# Nanobody substitutions against a PCI domain-containing protein

The target, a PCI domain-containing protein from leotiomyceta: MEQIKALNALEPFLALTKSATSPRAVIDLITRATAAPGTYIFTELLLTPQIQALSTGTPEQAAYLTLLEIFSYGTYIDYTSNPSLPTLSPAQTLKLRQLSFLTLAKILPT

The starting binder, a 114-residue nanobody: DVQLQESGGGLVQAGGSLRLSCAASGSSLSNNSVGWWRQAPGKEREFVARIPLKGFQLLADSVKGRFTISIDSAENTLALQMNRLKPEDTAVYYCFARNSGAYWGQGTQVTVSS

The two are predicted to dock like this:
């Protein structure tokens, strides 16, 4: 799989996340990154210490981490199956449906 | 509701190995997001490794290639295999589980001597 860092629209969000000092800022960045035009690969963001720290926080903080995991390697069905997740904006919903199609195409080579 | 008890910590020379274990009761670990955090003296608790409820296991960059995380569903235990230990790995290691609530173990000390 080709990694195209120069074309990855995630770079501004990565930089902001690495400098973030509060869980609220990190949650806002997840929301913005998953809604932003041109962002499709979230693995680098997911693995940042700031994002992973959400897992041990409040239920809301943990829910946003789960949301980013779904955008990274899950499908729209994973989102709808978990009612505790944050409500998606229309832009996020469209993106997750697009990503779900791409994920299923990668998983079903047979 | 979930009780977690770590074991397997201790003193080990640099380059050595330890296997941490976390016994869980009150819930199956396969129904939880689970992982290991560590805290060195004077520092904040930091992420080491996780198994999310769905998806791939995740490891911090500082331990990739050296540590392995796994669940034994039959024993309801979470394990952390730590190889090629460095003095920088010296910390109290905490087992963590999350379902609707969040649960921590009491921690186990790992000390890596040079």
């Amino acid at each position: 799989m080709e990694q195209i860092k120069a074309l990855n629209a995630l770079e501004p969000f990565l930089a902001l996340t690495k400098s973030a000092t509060s869980p609220r800022a990190v949650i806002d960045l997840i929301t913005r990154a998953t809604a932003a035009p041109g962002t499709y690969i979230f693995t680098e963001l997911l693995l940042t210490p700031q994002i992973q720290a959400l897992s041990t926080g409040t239920p809301e903080q943990a829910a946003y981490l789960t949301l980013l995991e779904i955008f990274s390697y899950g499908t729209y069905i994973d989102y709808t199956s978990n009612p505790s997740l944050p409500t998606l904006s229309p832009a996020q919903t469209l993106k997750l449906r697009q990503l779900s199609f791409l994920t299923l195409a990668k998983i079903l080579p047979t | 509701d979930v009780q977690l008890q770590e074991s397997g910590g201790g003193l080990v020379q640099a380059g050595g190995s330890l296997r941490l274990s976390c016994a869980a009761s009150g819930s199956s670990l396969s129904n939880n997001s689970v992982g290991w955090w560590r805290q060195a003296p004077g520092k904040e608790r930091e992420f080491v490794a996780r198994i999310p409820l769905k998806g791939f296991q995740l490891l911090a960059d500082s331990v990739k290639g050296r540590f392995t995380i796994s669940i034994d569903s039959a024993e309801n235990t979470l394990a952390l295999q730590m190889n090629r230990l460095k003095p920088e790995d010296t910390a109290v290691y905490y087992c963590f589980a999350r379902n609707s609530g969040a649960y921590w173990g009491q921690g186990t000390q790992v000390t890596v001597s040079s």

The site is mostly helical. It offers nonpolar side chains (Leu46, Leu47, Ala62, Ile70), polar ones (Gln52, Ser55, Thr56), the ring of Tyr73 and two acids (Glu69, Asp78). The nanobody meets it with CDR2, CDR3 and part of its framework. Numbering runs sequentially along each chain and follows no antibody scheme.

All structures and binding changes here come from computer prediction, not from experiments. Each round alters the current lead, the best design so far, and is compared with it.

## Round 1: P52A

Q: What happens when the binder's CDR2 Pro52 becomes alanine?

A: P52A is predicted to boost binding and is carried forward. Alanine only grazes the target's Glu69, where proline rested, and binder Lys54 loses a backbone hydrogen bond to target Tyr73. However, binder Leu53 now meets target Glu69 and Ile70, and binder Phe56 reaches Tyr73. Removing the rigid proline may let the loop settle better.

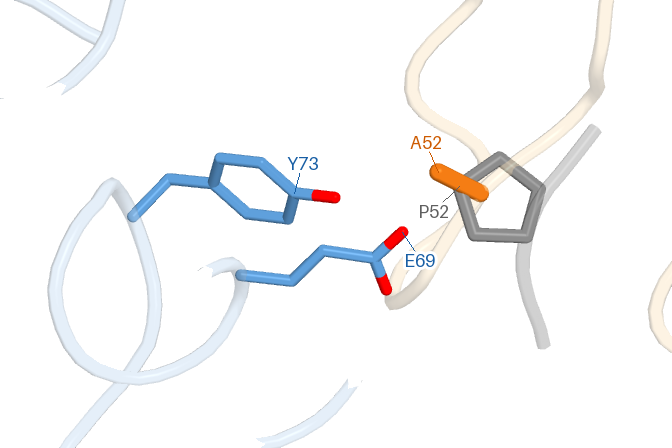
P52A beside target Glu69 and Tyr73, with the old side chain gray, the new one orange and target residues blue. Only one of the repeated predictions is pictured each time, with dashes for its possible hydrogen bonds; the text follows the consensus of the predictions, so the two can differ.

## Round 2: R50S

Q: How does serine fare in place of the binder's CDR2 Arg50?

A: R50S is predicted to diminish binding sharply, so the lead stands. Arginine hydrogen-bonds to the target's Gln52 and forms a salt bridge with its Glu69. With the short, neutral serine, the complex cannot be modelled reliably, suggesting that this lead depends on those links.

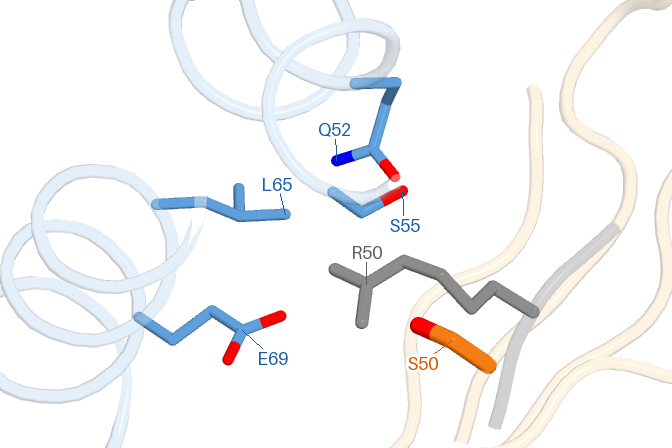
R50S with target Gln52, Ser55, Leu65 and Glu69.

## Round 3: K54T

Q: What follows from exchanging the binder's CDR2 Lys54 for threonine?

A: Predicted binding falls steeply, and K54T is set aside. Lysine pairs with the target's Asp78, whereas threonine finds no lasting partner. Binder Leu53 also leaves target Glu69 and Ile70, so the salt bridge may help hold the loop in place.

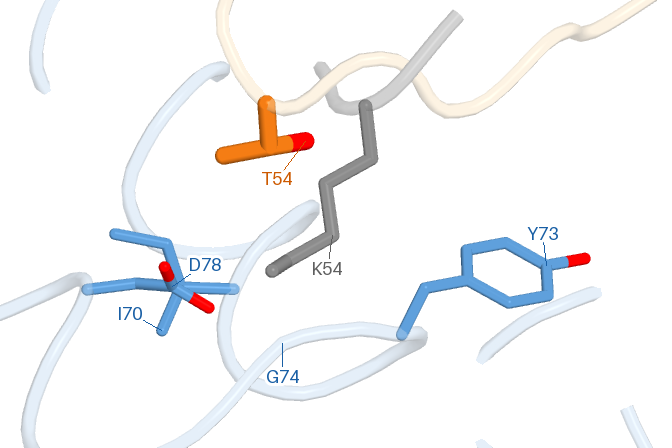
K54T with target Ile70, Tyr73, Gly74 and Asp78.

## Round 4: L59G

Q: What is the effect of removing the side chain of the binder's CDR2 Leu59?

A: L59G is predicted to leave binding about the same, and the lead keeps leucine. Both residues merely brush the target's Leu47, so there seems little contact to lose.

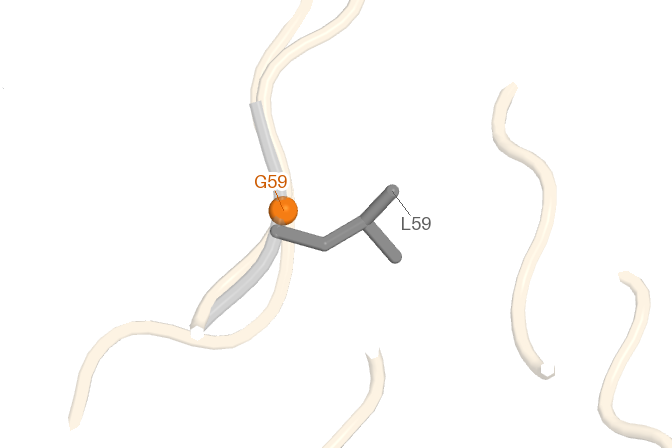
L59G, with no target residue close enough to draw.

## Round 5: F56I and Q57L

Q: What if the binder's CDR2 Phe56 becomes isoleucine and its Gln57 becomes leucine?

A: The pair is predicted to boost binding, and both join the lead. Isoleucine lies against the target's Tyr73, as phenylalanine did, while binder position 57 has no consistent contact before or after. The contacts do not explain the gain, and neither substitution can be credited alone.

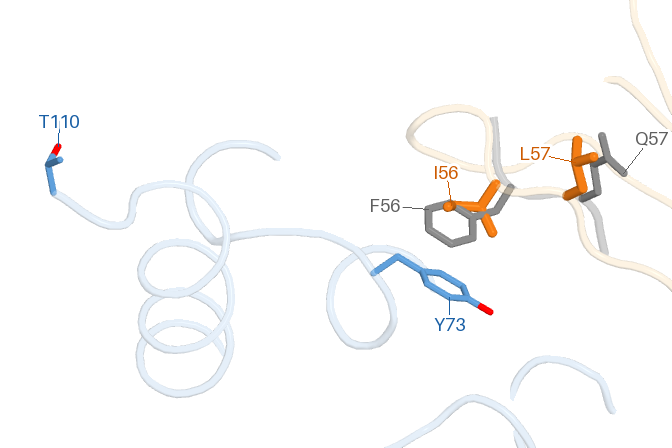
F56I and Q57L with target Tyr73 and Thr110.

## Round 6: K54S

Q: How does the design respond to serine at the binder's Lys54?

A: A large loss of binding is predicted, and lysine stays. Serine touches the target's Tyr73 but gives up the salt bridge to Asp78. Binder Leu53 loses its hold on target Glu69, and binder Arg50 no longer rests against target Ser55. As with threonine, a small hydroxyl side chain seems a poor replacement for the charge.

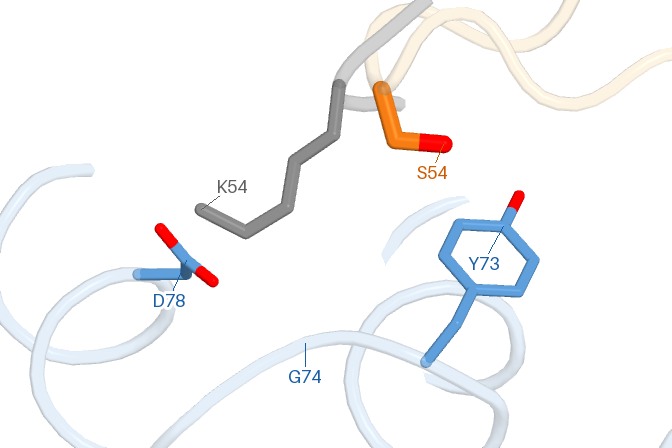
K54S with target Tyr73, Gly74 and Asp78.

## Round 7: G55R

Q: What does arginine do in place of the binder's CDR2 Gly55?

A: G55R is predicted to boost binding and enters the lead. Glycine had no regular partner, but arginine takes over the salt bridge to target Asp78 from binder Lys54. Binder Phe47 gains contact with target Leu47, and binder Ala52 with target Glu69, although binder Leu53 loses a backbone hydrogen bond to that acid. Reaching Asp78 from here may seat the binder better.

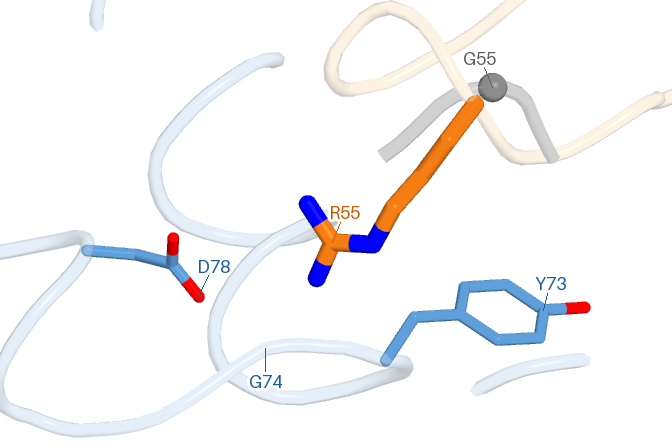
G55R with target Tyr73, Gly74 and Asp78.

## Round 8: R50S

Q: What does serine at the binder's Arg50 do in the current lead?

A: This time predicted binding holds roughly steady, and the lead retains arginine. Serine gives up hydrogen bonds to the target's Gln52 and Ser55 and the salt bridge to Glu69, only skimming Gln52. Binder Phe47 also leaves target Leu47. The substitutions adopted since round 2 may compensate, a reminder that an outcome depends on the surrounding sequence.

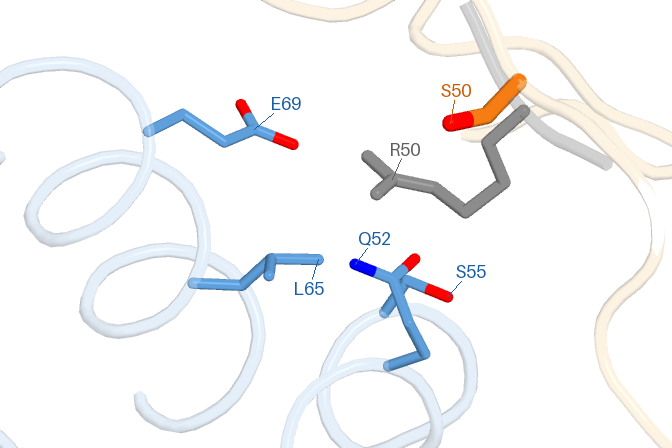
R50S with target Gln52, Ser55, Leu65 and Glu69.

## Round 9: R50I and I56F

Q: What happens with isoleucine at the binder's Arg50 and phenylalanine restored at its Ile56?

A: Together they are predicted to diminish binding severely, and neither is kept. No dependable structure emerges. Isoleucine cannot reproduce arginine's polar links to target Gln52, Ser55 and Glu69, yet serine was just tolerated. The cause could be a branched nonpolar group among polar residues, the ring returning beside target Tyr73, or both.

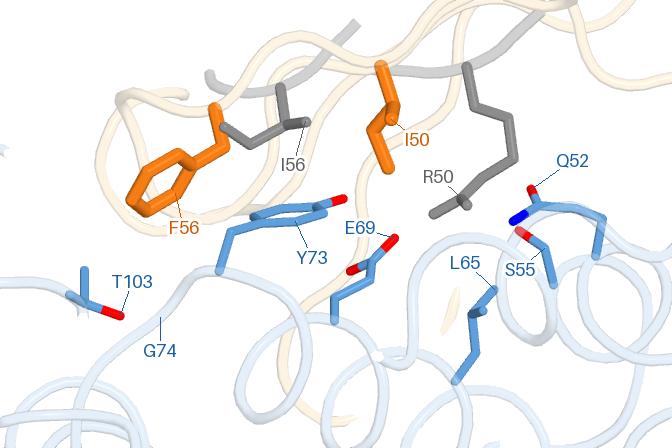
R50I and I56F with target Gln52, Ser55, Leu65, Glu69, Tyr73, Gly74 and Thr103.

## Round 10: L53H

Q: How does histidine compare with the binder's CDR2 Leu53?

A: L53H is predicted to diminish binding greatly, so leucine remains. Leucine nestles against the target's Glu69, Ile70 and Tyr73, while histidine just grazes Tyr73. Binder Lys54 regains target Asp78, but binder Phe47, Arg50 and Ala52 each lose a contact. A flat, polar ring probably fits this patch poorly.

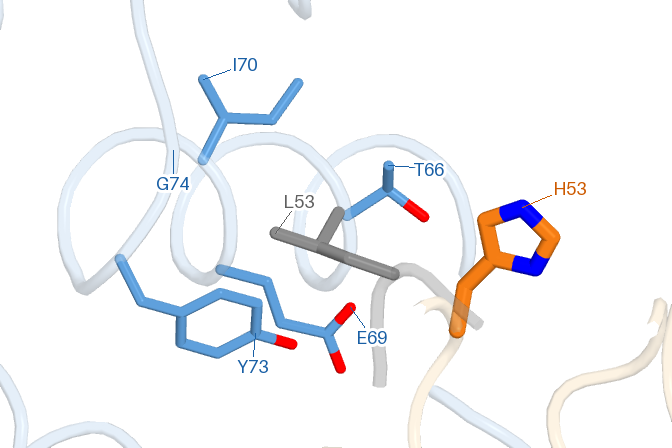
L53H with target Thr66, Glu69, Ile70, Tyr73 and Gly74.

## Round 11: L53K and L59I

Q: What comes of lysine at the binder's Leu53 together with isoleucine at its Leu59?

A: Predicted binding drops heavily, and the lead is unchanged. Lysine makes no stable contact despite the nearby target acids, and binder Arg50 lets go of target Ser55. Isoleucine brushes target Leu47 as leucine did. Losing Leu53's nonpolar fit is the likelier cause, though the pair does not isolate it.

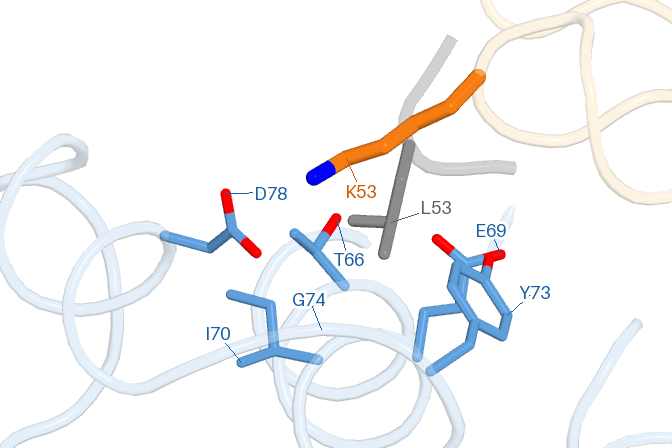
L53K with target Thr66, Glu69, Ile70, Tyr73, Gly74 and Asp78.

## Round 12: L53V

Q: What about valine, a smaller nonpolar residue, at the binder's Leu53?

A: L53V is predicted to diminish binding substantially and is dropped. Valine misses the target's Ile70 and scarcely reaches Glu69 and Tyr73. The salt bridge to target Asp78 also passes from binder Arg55 back to Lys54. Leucine's length and shape appear to matter along with its hydrophobicity.

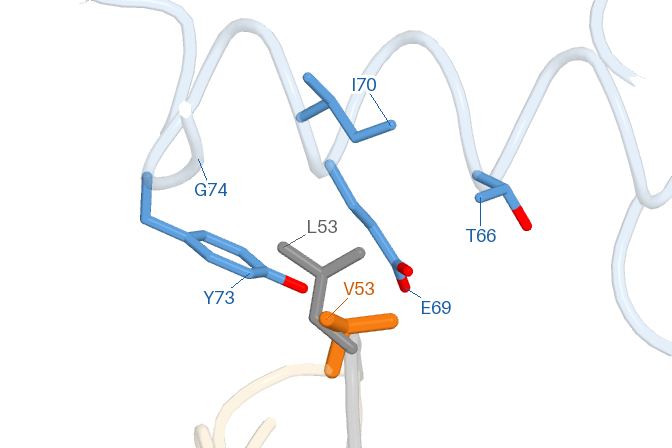
L53V with target Thr66, Glu69, Ile70, Tyr73 and Gly74.

## Round 13: R98K

Q: What changes when the binder's CDR3 Arg98 becomes lysine?

A: Weaker binding is predicted, and arginine is retained. It hydrogen-bonds to the backbone of target Ser55 and Gly57 and leans on target Ala62, whereas lysine keeps only the Gly57 bond. Arginine's broad guanidinium group can bridge two backbone carbonyls, which may be why charge alone falls short.

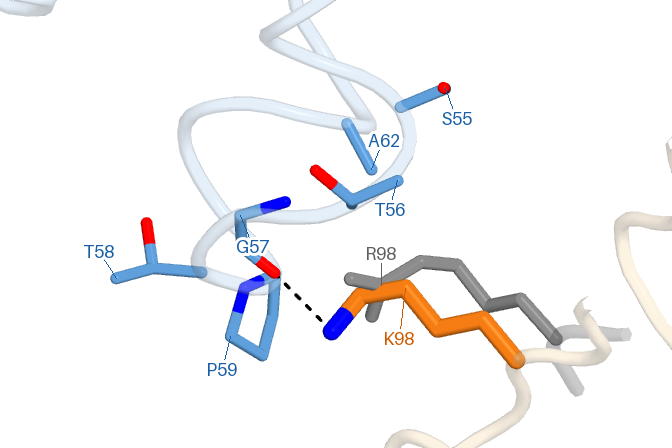
R98K with target Ser55, Thr56, Gly57, Thr58, Pro59 and Ala62.

## Round 14: S33E

Q: What does glutamate do at the binder's CDR1 Ser33?

A: S33E makes little predicted difference and is not adopted. Serine lightly touches the target's Ser55, while glutamate sits near the like charge of target Glu69. Any repulsion seems small or offset, and the contacts do not show why.

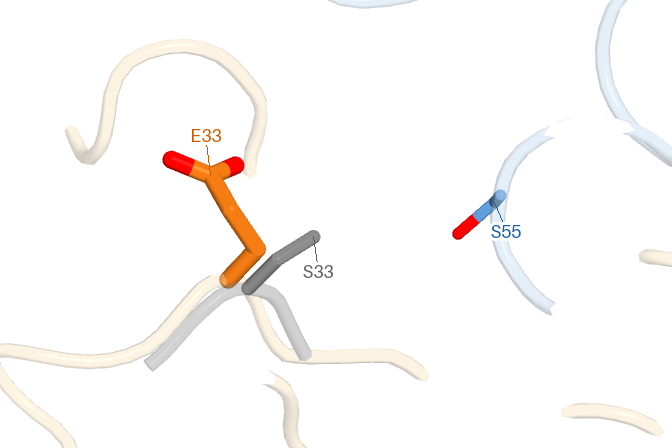
S33E with target Ser55.

## Round 15: L58V

Q: How does the binder fare with valine at its CDR2 Leu58?

A: L58V is predicted to diminish binding, so the lead stands. Leucine spans the target's Leu46, Leu47 and Tyr73, but valine only skims Leu47 and Gln52. Binder Arg50 also loses its hydrogen bonds to target Gln52 and Ser55. Valine is probably too short to fill this hydrophobic patch.

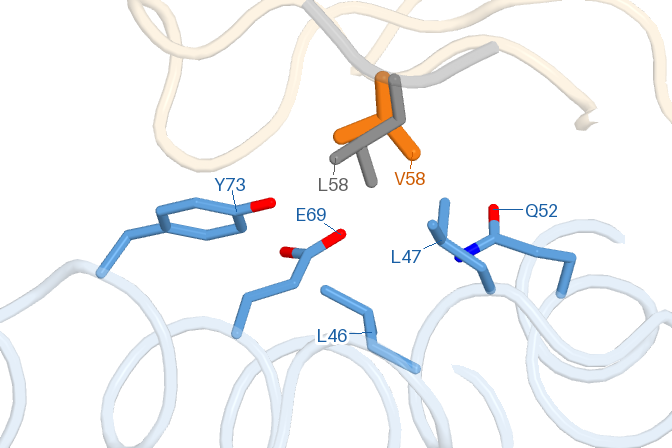
L58V with target Leu46, Leu47, Gln52, Glu69 and Tyr73.

## Round 16: L58W

Q: And with the larger tryptophan at the binder's Leu58?

A: The prediction is a steep loss of binding, and leucine stays. Tryptophan keeps leucine's partners and adds target Thr43. Elsewhere, binder Phe47 parts from target Leu47, binder Arg50 loses its hydrogen bond to target Ser55, and binder Leu53 leaves target Tyr73. The bulky ring may gain local contact by displacing its neighbours.

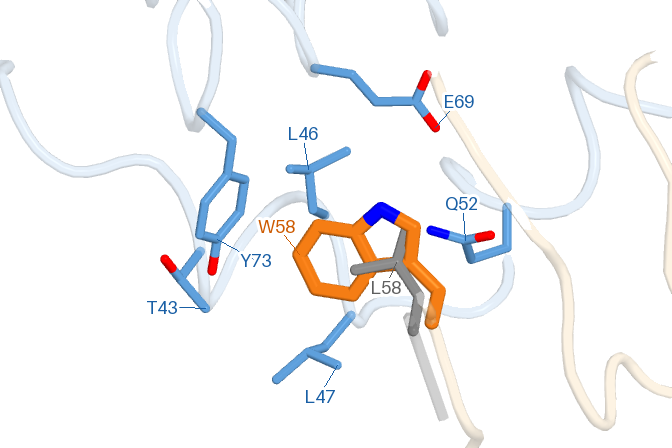
L58W with target Thr43, Leu46, Leu47, Gln52, Glu69 and Tyr73.

## Round 17: R55Q

Q: What results from glutamine at the binder's Arg55?

A: R55Q is predicted to diminish binding and is left behind. Neutral glutamine finds no lasting partner. Binder Lys54 resumes the salt bridge to target Asp78, binder Leu53 recovers its backbone bond to target Glu69, and binder Phe47 leaves target Leu47. This largely reverses round 7, supporting position 55 as the better route to Asp78.

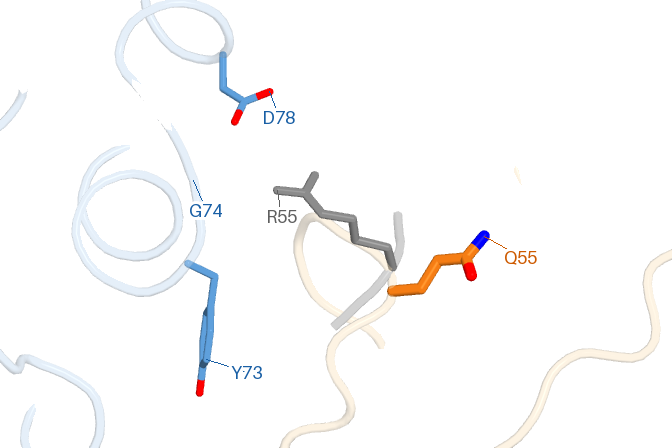
R55Q with target Tyr73, Gly74 and Asp78.

## Round 18: L53N

Q: How does asparagine, similar in size but polar, do at the binder's Leu53?

A: Binding is predicted to fall sharply, and the lead keeps leucine. Asparagine retains the target's Tyr73 but loses Glu69 and Ile70, and the salt bridge from binder Arg55 to target Asp78 breaks. Taken with the other variants here, this suggests that both shape and nonpolar character count.

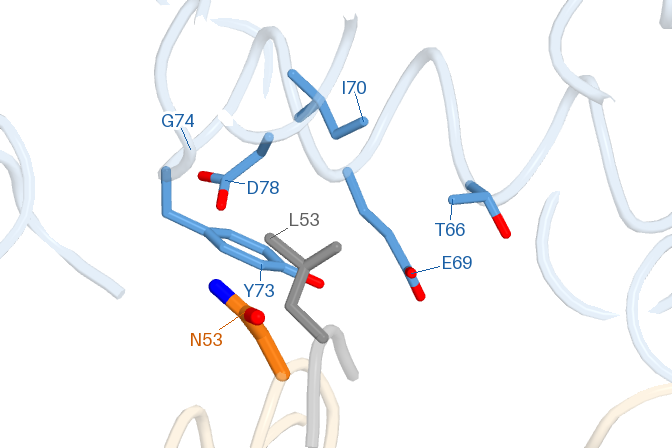
L53N with target Thr66, Glu69, Ile70, Tyr73, Gly74 and Asp78.

## Round 19: L59E

Q: What is the effect of a negative charge at the binder's Leu59?

A: L59E leaves predicted binding essentially level and is not carried forward. Like leucine and glycine, glutamate only brushes the target's Leu47, consistent with a tolerant position at the interface's edge.

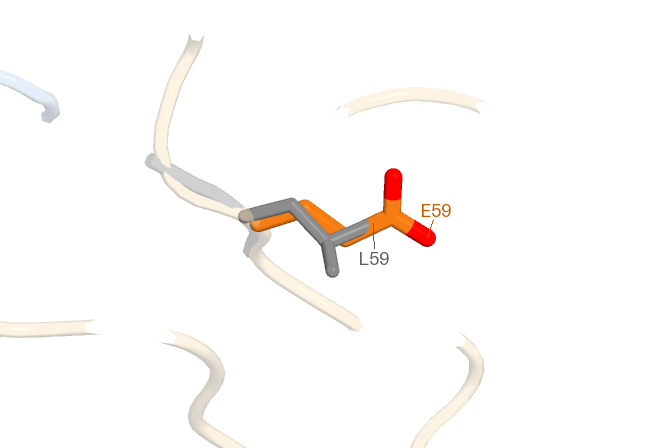
L59E, with no target residue close enough to draw.

## The resulting design

The best design is the lead from round 7, carrying P52A, G55R, F56I and Q57L. Its interface is modelled with confidence, and it is predicted to bind far better than the starting nanobody.

Its sequence: DVQLQESGGGLVQAGGSLRLSCAASGSSLSNNSVGWWRQAPGKEREFVARIALKRILLLADSVKGRFTISIDSAENTLALQMNRLKPEDTAVYYCFARNSGAYWGQGTQVTVSS

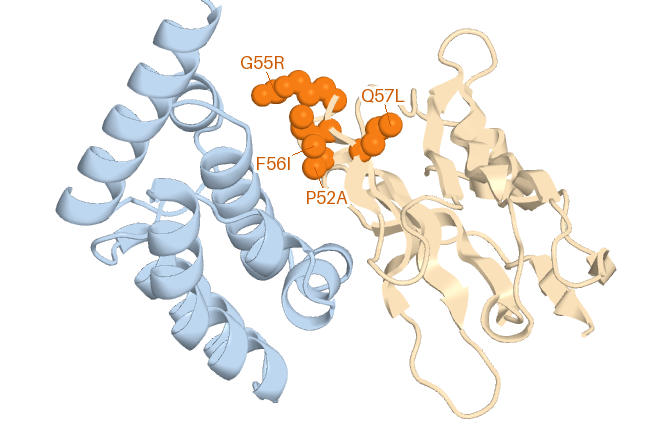
The whole final complex, target pale blue and binder pale orange, with side chains that differ from the start as orange spheres.

## What this target wants from a binder

The predictions favor two leucines flanking the target's Tyr73: binder Leu53, which also meets target Glu69 and Ile70, and binder Leu58, which also meets target Leu46 and Leu47. Nearby, they favor alanine over proline at binder position 52, and Ile56 with Leu57 as a pair.

They also favor a positive charge reaching the target's Asp78, best supplied by binder Arg55. Binder Lys54 mattered greatly before Arg55 arrived and was not varied afterwards. Binder Arg98 suits the backbone of target Ser55 and Gly57. Binder Arg50 links target Gln52, Ser55 and Glu69, though the improved lead tolerates serine there. The binder's Trp37, Phe47, Phe96 and Trp104 supply aromatic contacts along the target stretch from Leu47 to Thr56, but were never varied.

The predictions argue against shorter or polar side chains at binder position 53, smaller or much bulkier ones at 58, a neutral residue at 55 and lysine at 98. Binder positions 33 and 59 tolerate the single substitutions tried, with no predicted gain.